Reading a Minibinder Interface, Variant by Variant

The target is a cupin domain-containing protein from Armatimonadota.

Target sequence: MSAAVFKVEEIEADRPIDKLTRRRVFGSHMLWAHVQLAKGCVVQSHSHPNEQIAFVVSGSVLWKLGQPGSEDYREVVVEGGTAIHLPSDFPHGVEALEDSLVLDVLSPPGEMGVDRQGNS

Starting minibinder: GLENLTPRERAWVRALEAGVETAPRTFGKNKLQWDQFENVLLTFVREMSDPSAVRALLARFRALRAAQ

The two are predicted to dock like this:
Amino acid sequence: MSAAVFKVEEIEADRPIDKLTRRRVFGSHMLWAHVQLAKGCVVQSHSHPNEQIAFVVSGSVLWKLGQPGSEDYREVVVEGGTAIHLPSDFPHGVEALEDSLVLDVLSPPGEMGVDRQGNS
Amino acid sequence: GLENLTPRERAWVRALEAGVETAPRTFGKNKLQWDQFENVLLTFVREMSDPSAVRALLARFRALRAAQ
Repeated sequence: MSAAVFKVEEIEADRPIDKLTRRRVFGSHMLWAHVQLAKGCVVQSHSHPNEQIAFVVSGSVLWKLGQPGSEDYREVVVEGGTAIHLPSDFPHGVEALEDSLVLDVLSPPGEMGVDRQGNS
Repeated sequence: GLENLTPRERAWVRALEAGVETAPRTFGKNKLQWDQFENVLLTFVREMSDPSAVRALLARFRALRAAQ
């Protein structure tokens, strides 16, 4: 197996929900996603068995962490240079306060939270 | 299939299954994504001590791909 090089601009994008453009690379054990969120993009709270690390490259993203209404629920505004670790099945949602770029790594590869919008 | 798996391995199988189920909608005609995710499933078939659940997912994935 050889290393492969992907230029993001050459990866075909999809738009799983309004205001969100996604480009993905699947490795054998992890999924990497380049996610552009236009201002006002909302990914409603969800969970998934994949473990996730998100990194906000630029912009301003409101992270809604934990089950809404629970004692441990909190909201955090995250700007560039910040990573968020989401354990398996940990509830989370996001809202883009500005045009934002987020890089996500999920393991194992599979669906992402944006693929569950409207199926909760 | 799942009774021989650890809780972490069961979470892996749930995640892989979700990937298989959403592939027609989210991969569409993107041959690279279909190829890459097939390799994910093949990797887990080779690496898990009890691959029966993932082997079933691989078969289902190939059927979905052929239907595209």

Every structure here is computed, and every statement about binding rests on a prediction for the interface rather than a measurement.

Problem: What does p.Gln36Leu do in the binder's second helix?

Solution: Predicted binding is reduced, and the variant cannot be placed reliably. Gln36 lies against target Phe26 and hydrogen-bonds to its backbone. Leucine has no polar group to make that bond, a likely reason for the loss.

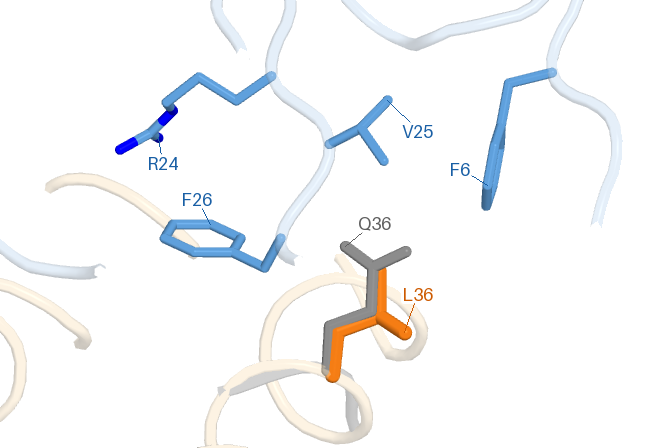
p.Gln36Leu near target Arg24, Val25 and Phe26, with the old side chain gray, the new one orange and target residues blue. The close-ups each come from a single predicted structure, whose polar contacts are dashed; some don't hold up in repeat predictions, and the text doesn't count them.

Problem: How does p.Gln33Asn fare in the same helix?

Solution: Predicted affinity increases, and this becomes the parent sequence. Gln33 hydrogen-bonds to target Arg24, whereas the shorter asparagine only grazes Arg24 and Phe26, so the bond seems dispensable. Among other shifts, binder Asn30 reaches target Glu12, but the contacts offer no clear explanation.

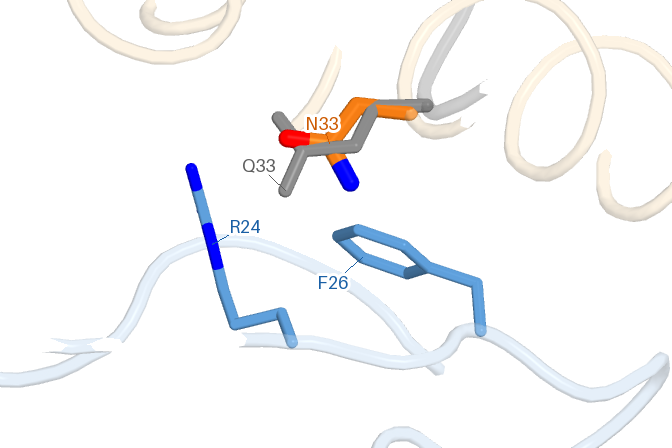
p.Gln33Asn beside target Arg24 and Phe26.

Problem: What follows from combining p.Leu16Ile, p.Phe27Gly and p.Phe37Leu?

Solution: Predicted binding is greatly reduced, with no dependable model of the complex. Binder Leu16 is marginal, but binder Phe27 rests on target Arg24 and Phe26, and binder Phe37 covers target Phe26, Pro109 and Gly110. Removing both rings plausibly hollows out the interface, though no single replacement can be blamed.

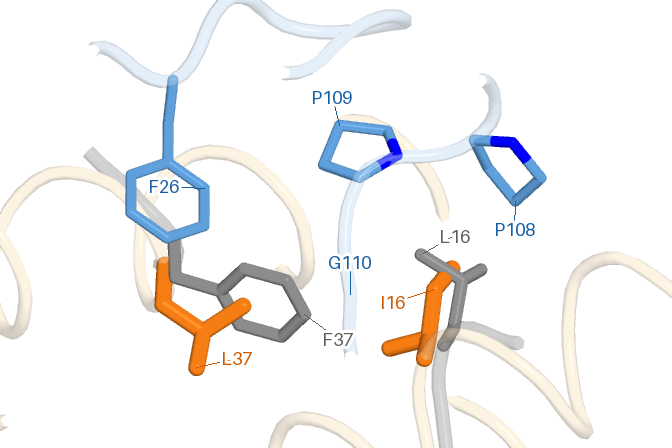
p.Phe37Leu and p.Leu16Ile with target Phe26, Pro108, Pro109 and Gly110.

Problem: What happens with p.Ala18Gly in the first helix?

Solution: Predicted binding is improved, and Gly18 joins the parent sequence. Alanine presses against target Glu111, while glycine just brushes Glu111 and Arg116. Binder Ala15 gains contact with target Pro49, and binder Thr22 with target Asp115. Glycine usually costs helix stability, but losing the methyl group may let this helix settle better.

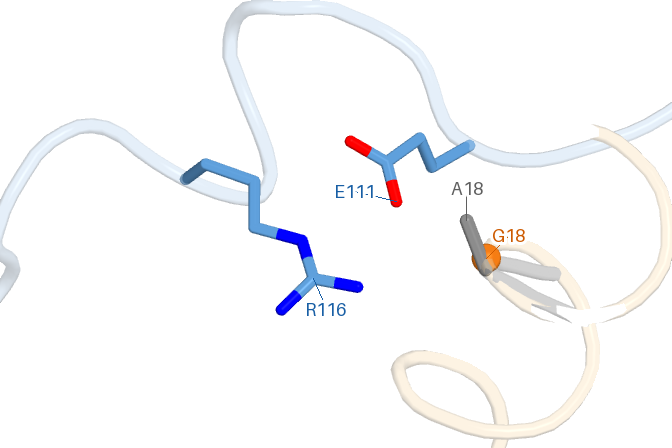
p.Ala18Gly beside target Glu111 and Arg116.

Problem: And p.Gly19Val, one position along?

Solution: Predicted affinity decreases sharply. Gly19 sits lightly by target Gly110 and Glu111, and valine pushes against Gly110. Binder Ala15 gains a backbone hydrogen bond to Glu111, but it and binder Arg14 leave target Pro49, and Arg14 loses its salt bridge to target Asp89. The branched side chain probably levers the helix out of position.

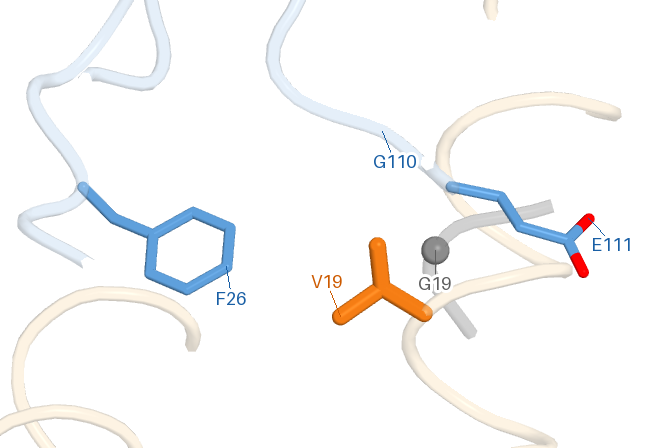
p.Gly19Val with target Phe26, Gly110 and Glu111.

Problem: What is the effect of p.Phe27Tyr in the first helix?

Solution: Predicted binding is reduced. Either ring lies against target Arg24 and Phe26, so the contacts do not explain the difference. The added hydroxyl may be partly buried without a partner.

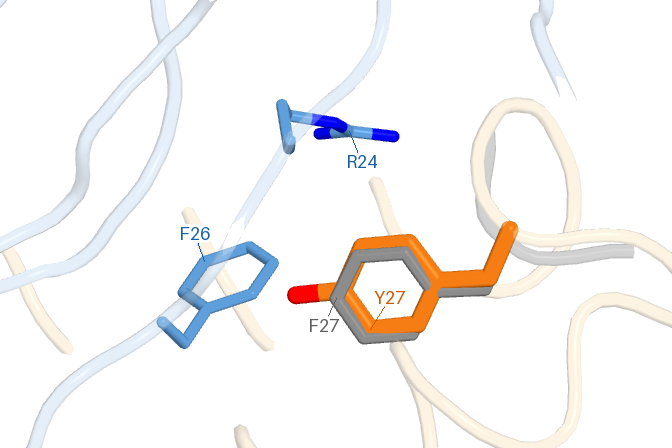
p.Phe27Tyr beside target Arg24 and Phe26.

Problem: How do p.Asn30His, in the connecting loop, and p.Glu47Arg, in the second helix, fare together?

Solution: Predicted affinity falls steeply, and the placement becomes uncertain. In the parent sequence, Asn30 hydrogen-bonds to the backbone of target Glu12, and Glu47 to target His29. Histidine changes the geometry of one bond, and arginine puts a positive donor in place of a negative acceptor at the other. Either could be responsible.

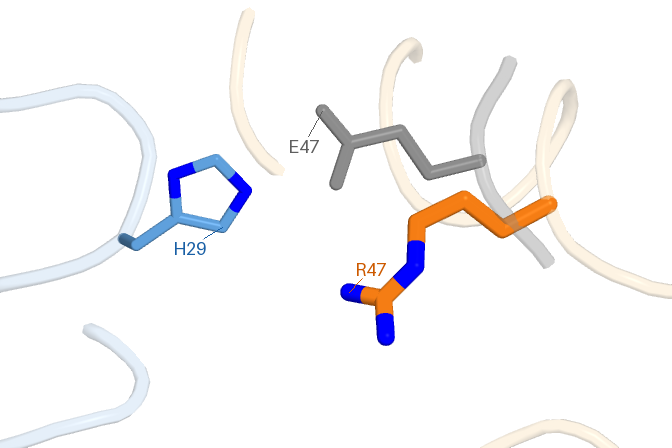
p.Glu47Arg near target His29, with the variant laid onto the earlier design's pose.

Problem: What comes of p.Leu16Ala with p.Asn39Thr?

Solution: Predicted affinity decreases. Binder position 16 skims target Pro109 before and after, and Thr39 stays at the edge of target Ser28, now also grazing Met1. The larger change is indirect: binder Ala15 loses target Pro49, Asn50 and Pro108. Minor contacts may therefore belong to residues that help position the helices.

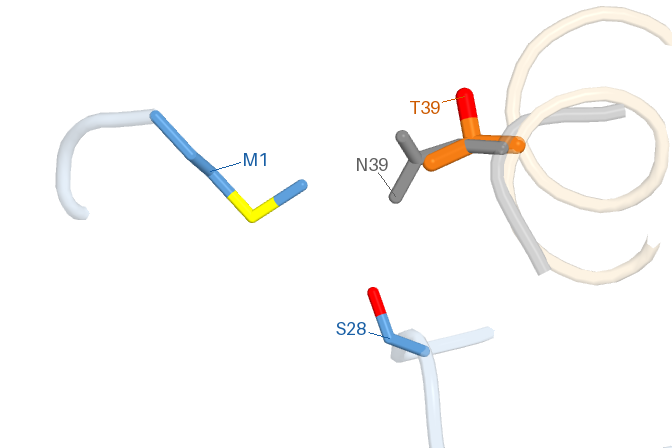
p.Asn39Thr with target Met1 and Ser28.

Problem: What if p.Phe27Tyr is paired with p.Phe37Tyr?

Solution: A large decrease in predicted affinity follows. Both rings keep their partners, and Tyr37 even hydrogen-bonds to the backbone of target Pro109. However, binder Asn30 loses its bond to target Glu12, and binder Gln36 leaves target Val25. Since Tyr27 alone costs less, the second hydroxyl probably adds to the penalty despite its new bond.

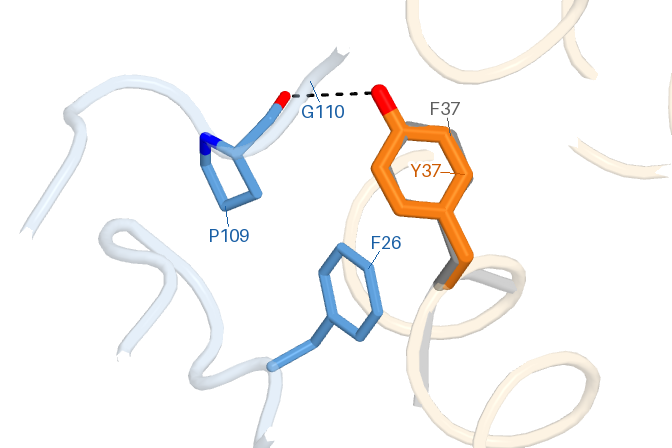
p.Phe37Tyr with target Phe26, Pro109 and Gly110.

Problem: Where does p.Phe27Glu with p.Glu47Lys lead?

Solution: Predicted binding is much reduced, and no trustworthy arrangement emerges. Glutamate puts a charge where a ring meets target Arg24 and Phe26, and lysine removes the carboxylate that bonds to target His29. Both changes are plausible causes, and this variant cannot separate them.

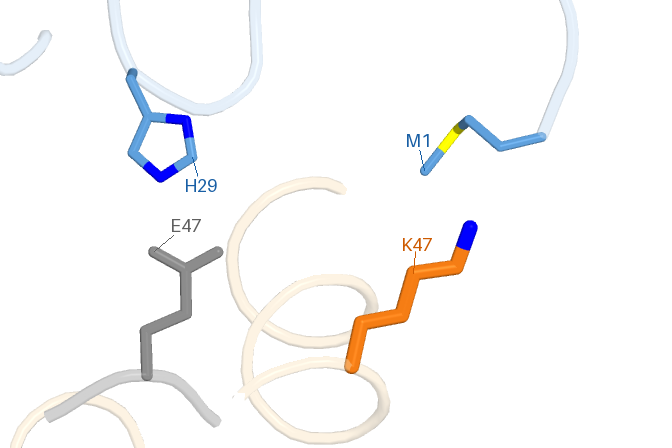
p.Glu47Lys near target Met1 and His29, with the variant laid onto the earlier design's pose.

Problem: What does p.Arg25His do in the first helix?

Solution: Predicted affinity decreases greatly, leaving the binder's position in doubt. Arg25 lies along target Asp115 and hydrogen-bonds to its backbone. Histidine, shorter and mostly uncharged, probably lacks the reach to do the same.

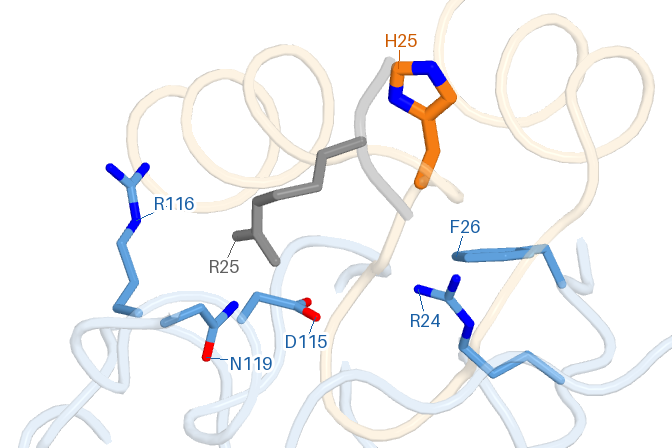
p.Arg25His near target Asp115, Arg116 and Asn119, with the variant laid onto the earlier design's pose.

Problem: How does the combination of p.Arg14Phe, p.Phe27Asp and p.Val40Ala perform?

Solution: Predicted binding is reduced. Binder Phe14 keeps contact with target Pro49 but cannot form the salt bridge to Asp89. Binder Asp27 makes no lasting contact, giving up target Arg24 and Phe26, while binder Ala40 still meets target Ser28 and Pro109. The lost bridge and lost ring are both suspects.

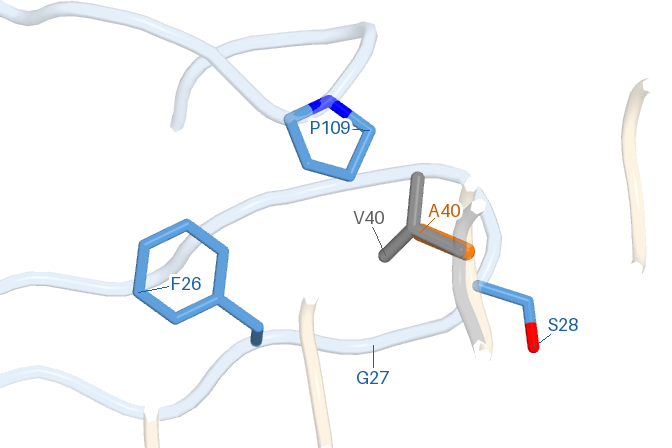
p.Val40Ala with target Phe26, Gly27, Ser28 and Pro109.

Problem: What results from p.Ala11Arg in the first helix and p.Leu32Arg in the second?

Solution: Predicted affinity increases, and both enter the parent sequence. Like the leucine, Arg32 lies against target Phe6, but it adds a hydrogen bond to the backbone of target Arg24. Arg11 extends alanine's faint contact with target Pro49 to Ser88 and the acidic Asp89. Binder Asn30 loses its bond to target Glu12, and binder Gln36 its contact with target Val25. The new bond or the charge pairing may outweigh these losses, but neither arginine is tested alone.

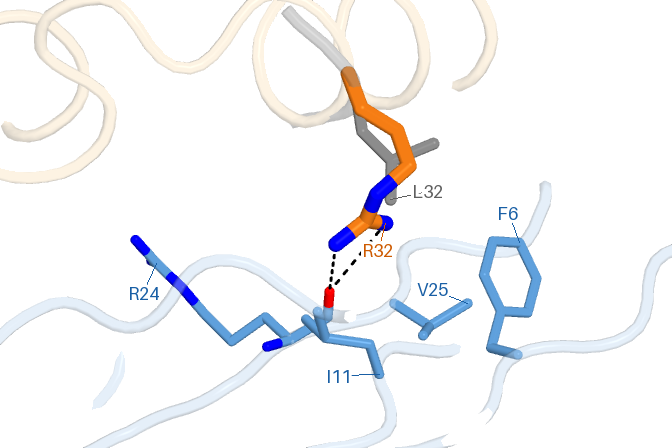
p.Leu32Arg with target Phe6, Ile11, Arg24 and Val25.

Problem: What does p.Phe27Trp bring?

Solution: Predicted binding is sharply reduced. Tryptophan keeps target Phe26 but trades Arg24 for Gly110. Binder Thr26 and Arg32 each lose a hydrogen bond to target Arg24, and binder Thr22 leaves target Asp115. The larger ring appears to disturb its neighbours. Taken with the tyrosine result, this suggests a site closely fitted to phenylalanine.

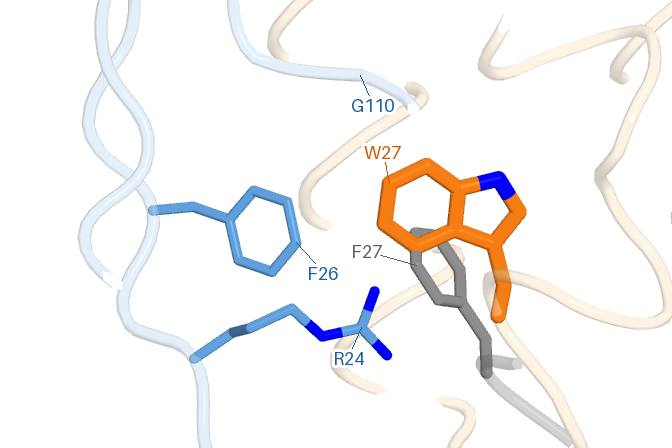
p.Phe27Trp with target Arg24, Phe26 and Gly110.

Problem: What about p.Gly18Arg, p.Arg25Gln and p.Val40Glu together?

Solution: Predicted affinity drops heavily, and the complex is not modelled reliably. Arg18 adds bulk near target Glu111 and Arg116, where less is favored. Gln25 shortens the side chain that reaches target Asp115, and Glu40 brings charge to valine's snug site against target Ser28 and Pro109. Any of these might account for it.

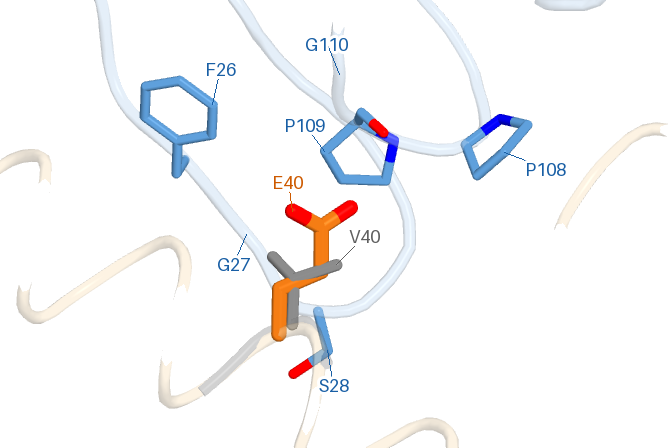
p.Val40Glu with target Phe26, Ser28, Pro108 and Pro109.

Problem: How does p.Phe44Tyr fare in the second helix?

Solution: Predicted binding is essentially unchanged, so the parent sequence stays. Both rings rest against target His29 and Pro108, although binder Arg25 loses some contact with target Asp115. This site apparently has room for a hydroxyl.

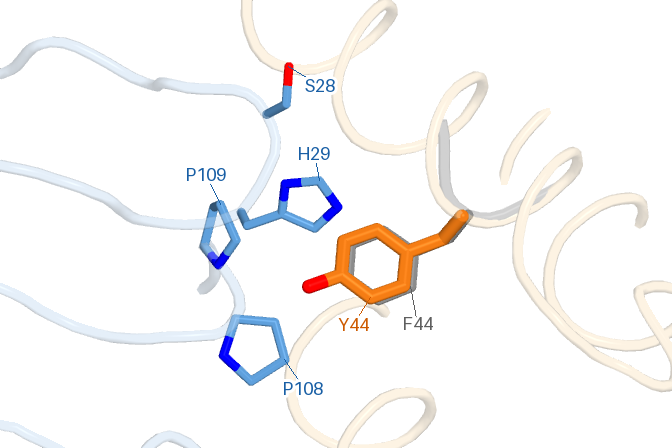
p.Phe44Tyr with target Ser28, His29, Pro108 and Pro109.

Problem: And p.Phe44His?

Solution: Predicted binding is greatly reduced. The binder adopts a different pose, in which histidine has no steady partner. A smaller, more polar ring seems unable to replace phenylalanine against target His29 and Pro108.

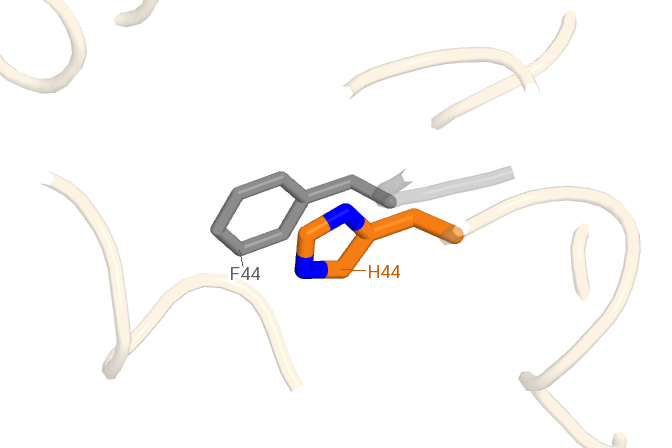
p.Phe44His, with the old binder laid onto the new pose and no target residue close enough to draw.

Problem: What does p.Phe44Val do at that position?

Solution: Predicted affinity decreases, though less than with histidine. Valine makes no lasting contact with the target, and binder Thr43 loses target His29. New contacts from binder Trp12 to His29 and binder Arg25 to target Asn119 evidently do not compensate. Position 44 seems to need a large aromatic face.

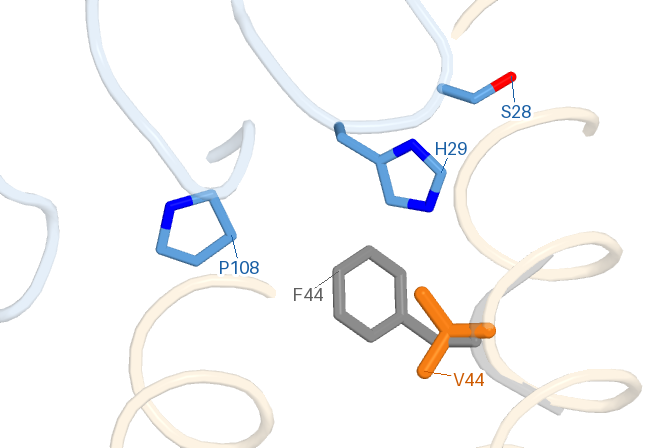
p.Phe44Val with target Ser28, His29 and Pro108.

Problem: What happens when p.Asn33Leu, p.Leu42Glu and p.Phe44Tyr are combined in the second helix?

Solution: Predicted binding is improved, and all three are kept. Leu33 sits firmly against target Arg24 and Phe26, which asparagine only grazes. Position 42 stays clear of the target, and Tyr44 keeps target His29 and Pro108. Binder Arg32 gains a salt bridge to target Glu12, while binder Glu21 comes near the like-charged target Glu111. Tyr44 alone is neutral, so nonpolar filling by Leu33 is an attractive explanation, but it is not isolated.

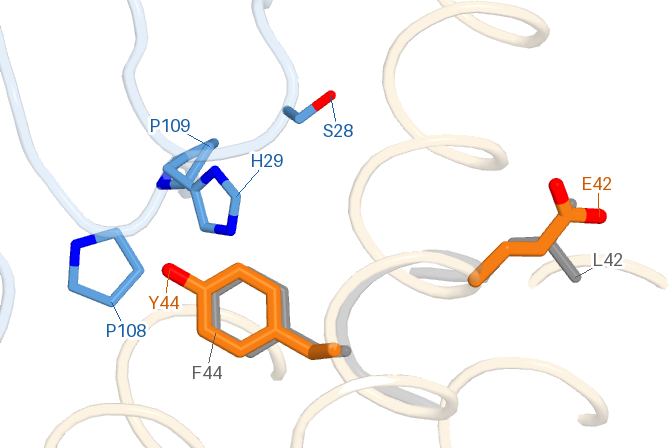
p.Phe44Tyr and p.Leu42Glu with target Ser28, His29, Pro108 and Pro109.

This variant is the best overall, with a confidently modelled interface and predicted binding far better than at the start. It carries p.Ala11Arg, p.Ala18Gly, p.Leu32Arg, p.Gln33Leu, p.Leu42Glu and p.Phe44Tyr.

Final sequence: GLENLTPRERRWVRALEGGVETAPRTFGKNKRLWDQFENVLETYVREMSDPSAVRALLARFRALRAAQ

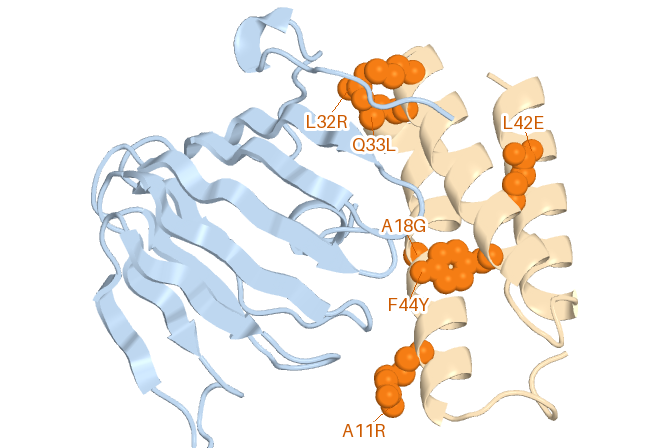
The whole final complex, with the target pale blue, the binder pale orange and side chains that differ from the start as orange spheres.

For this target, the predictions favor a nonpolar centre: binder Phe27, Leu33 and Phe37 around target Phe26, Val40 against target Ser28 and Pro109, and phenylalanine or tyrosine at binder position 44 against target His29 and Pro108. They favor glycine at binder positions 18 and 19, beside target Gly110 and Glu111.

Around that centre they favor polar side chains with the reach to meet a partner, most clearly binder Arg25 and Gln36 at the backbones of target Asp115 and Phe26. Less directly, they support binder Arg14 at target Asp89, Arg32 at target Glu12 and Arg24, and Glu47 at target His29. They disfavor bulk at binder position 19, tyrosine or tryptophan at 27, and histidine or valine at 44. Tyrosine at 37, charge at 27 or 40, and a positive residue at 47 also look unwise, though these appear only in combined variants.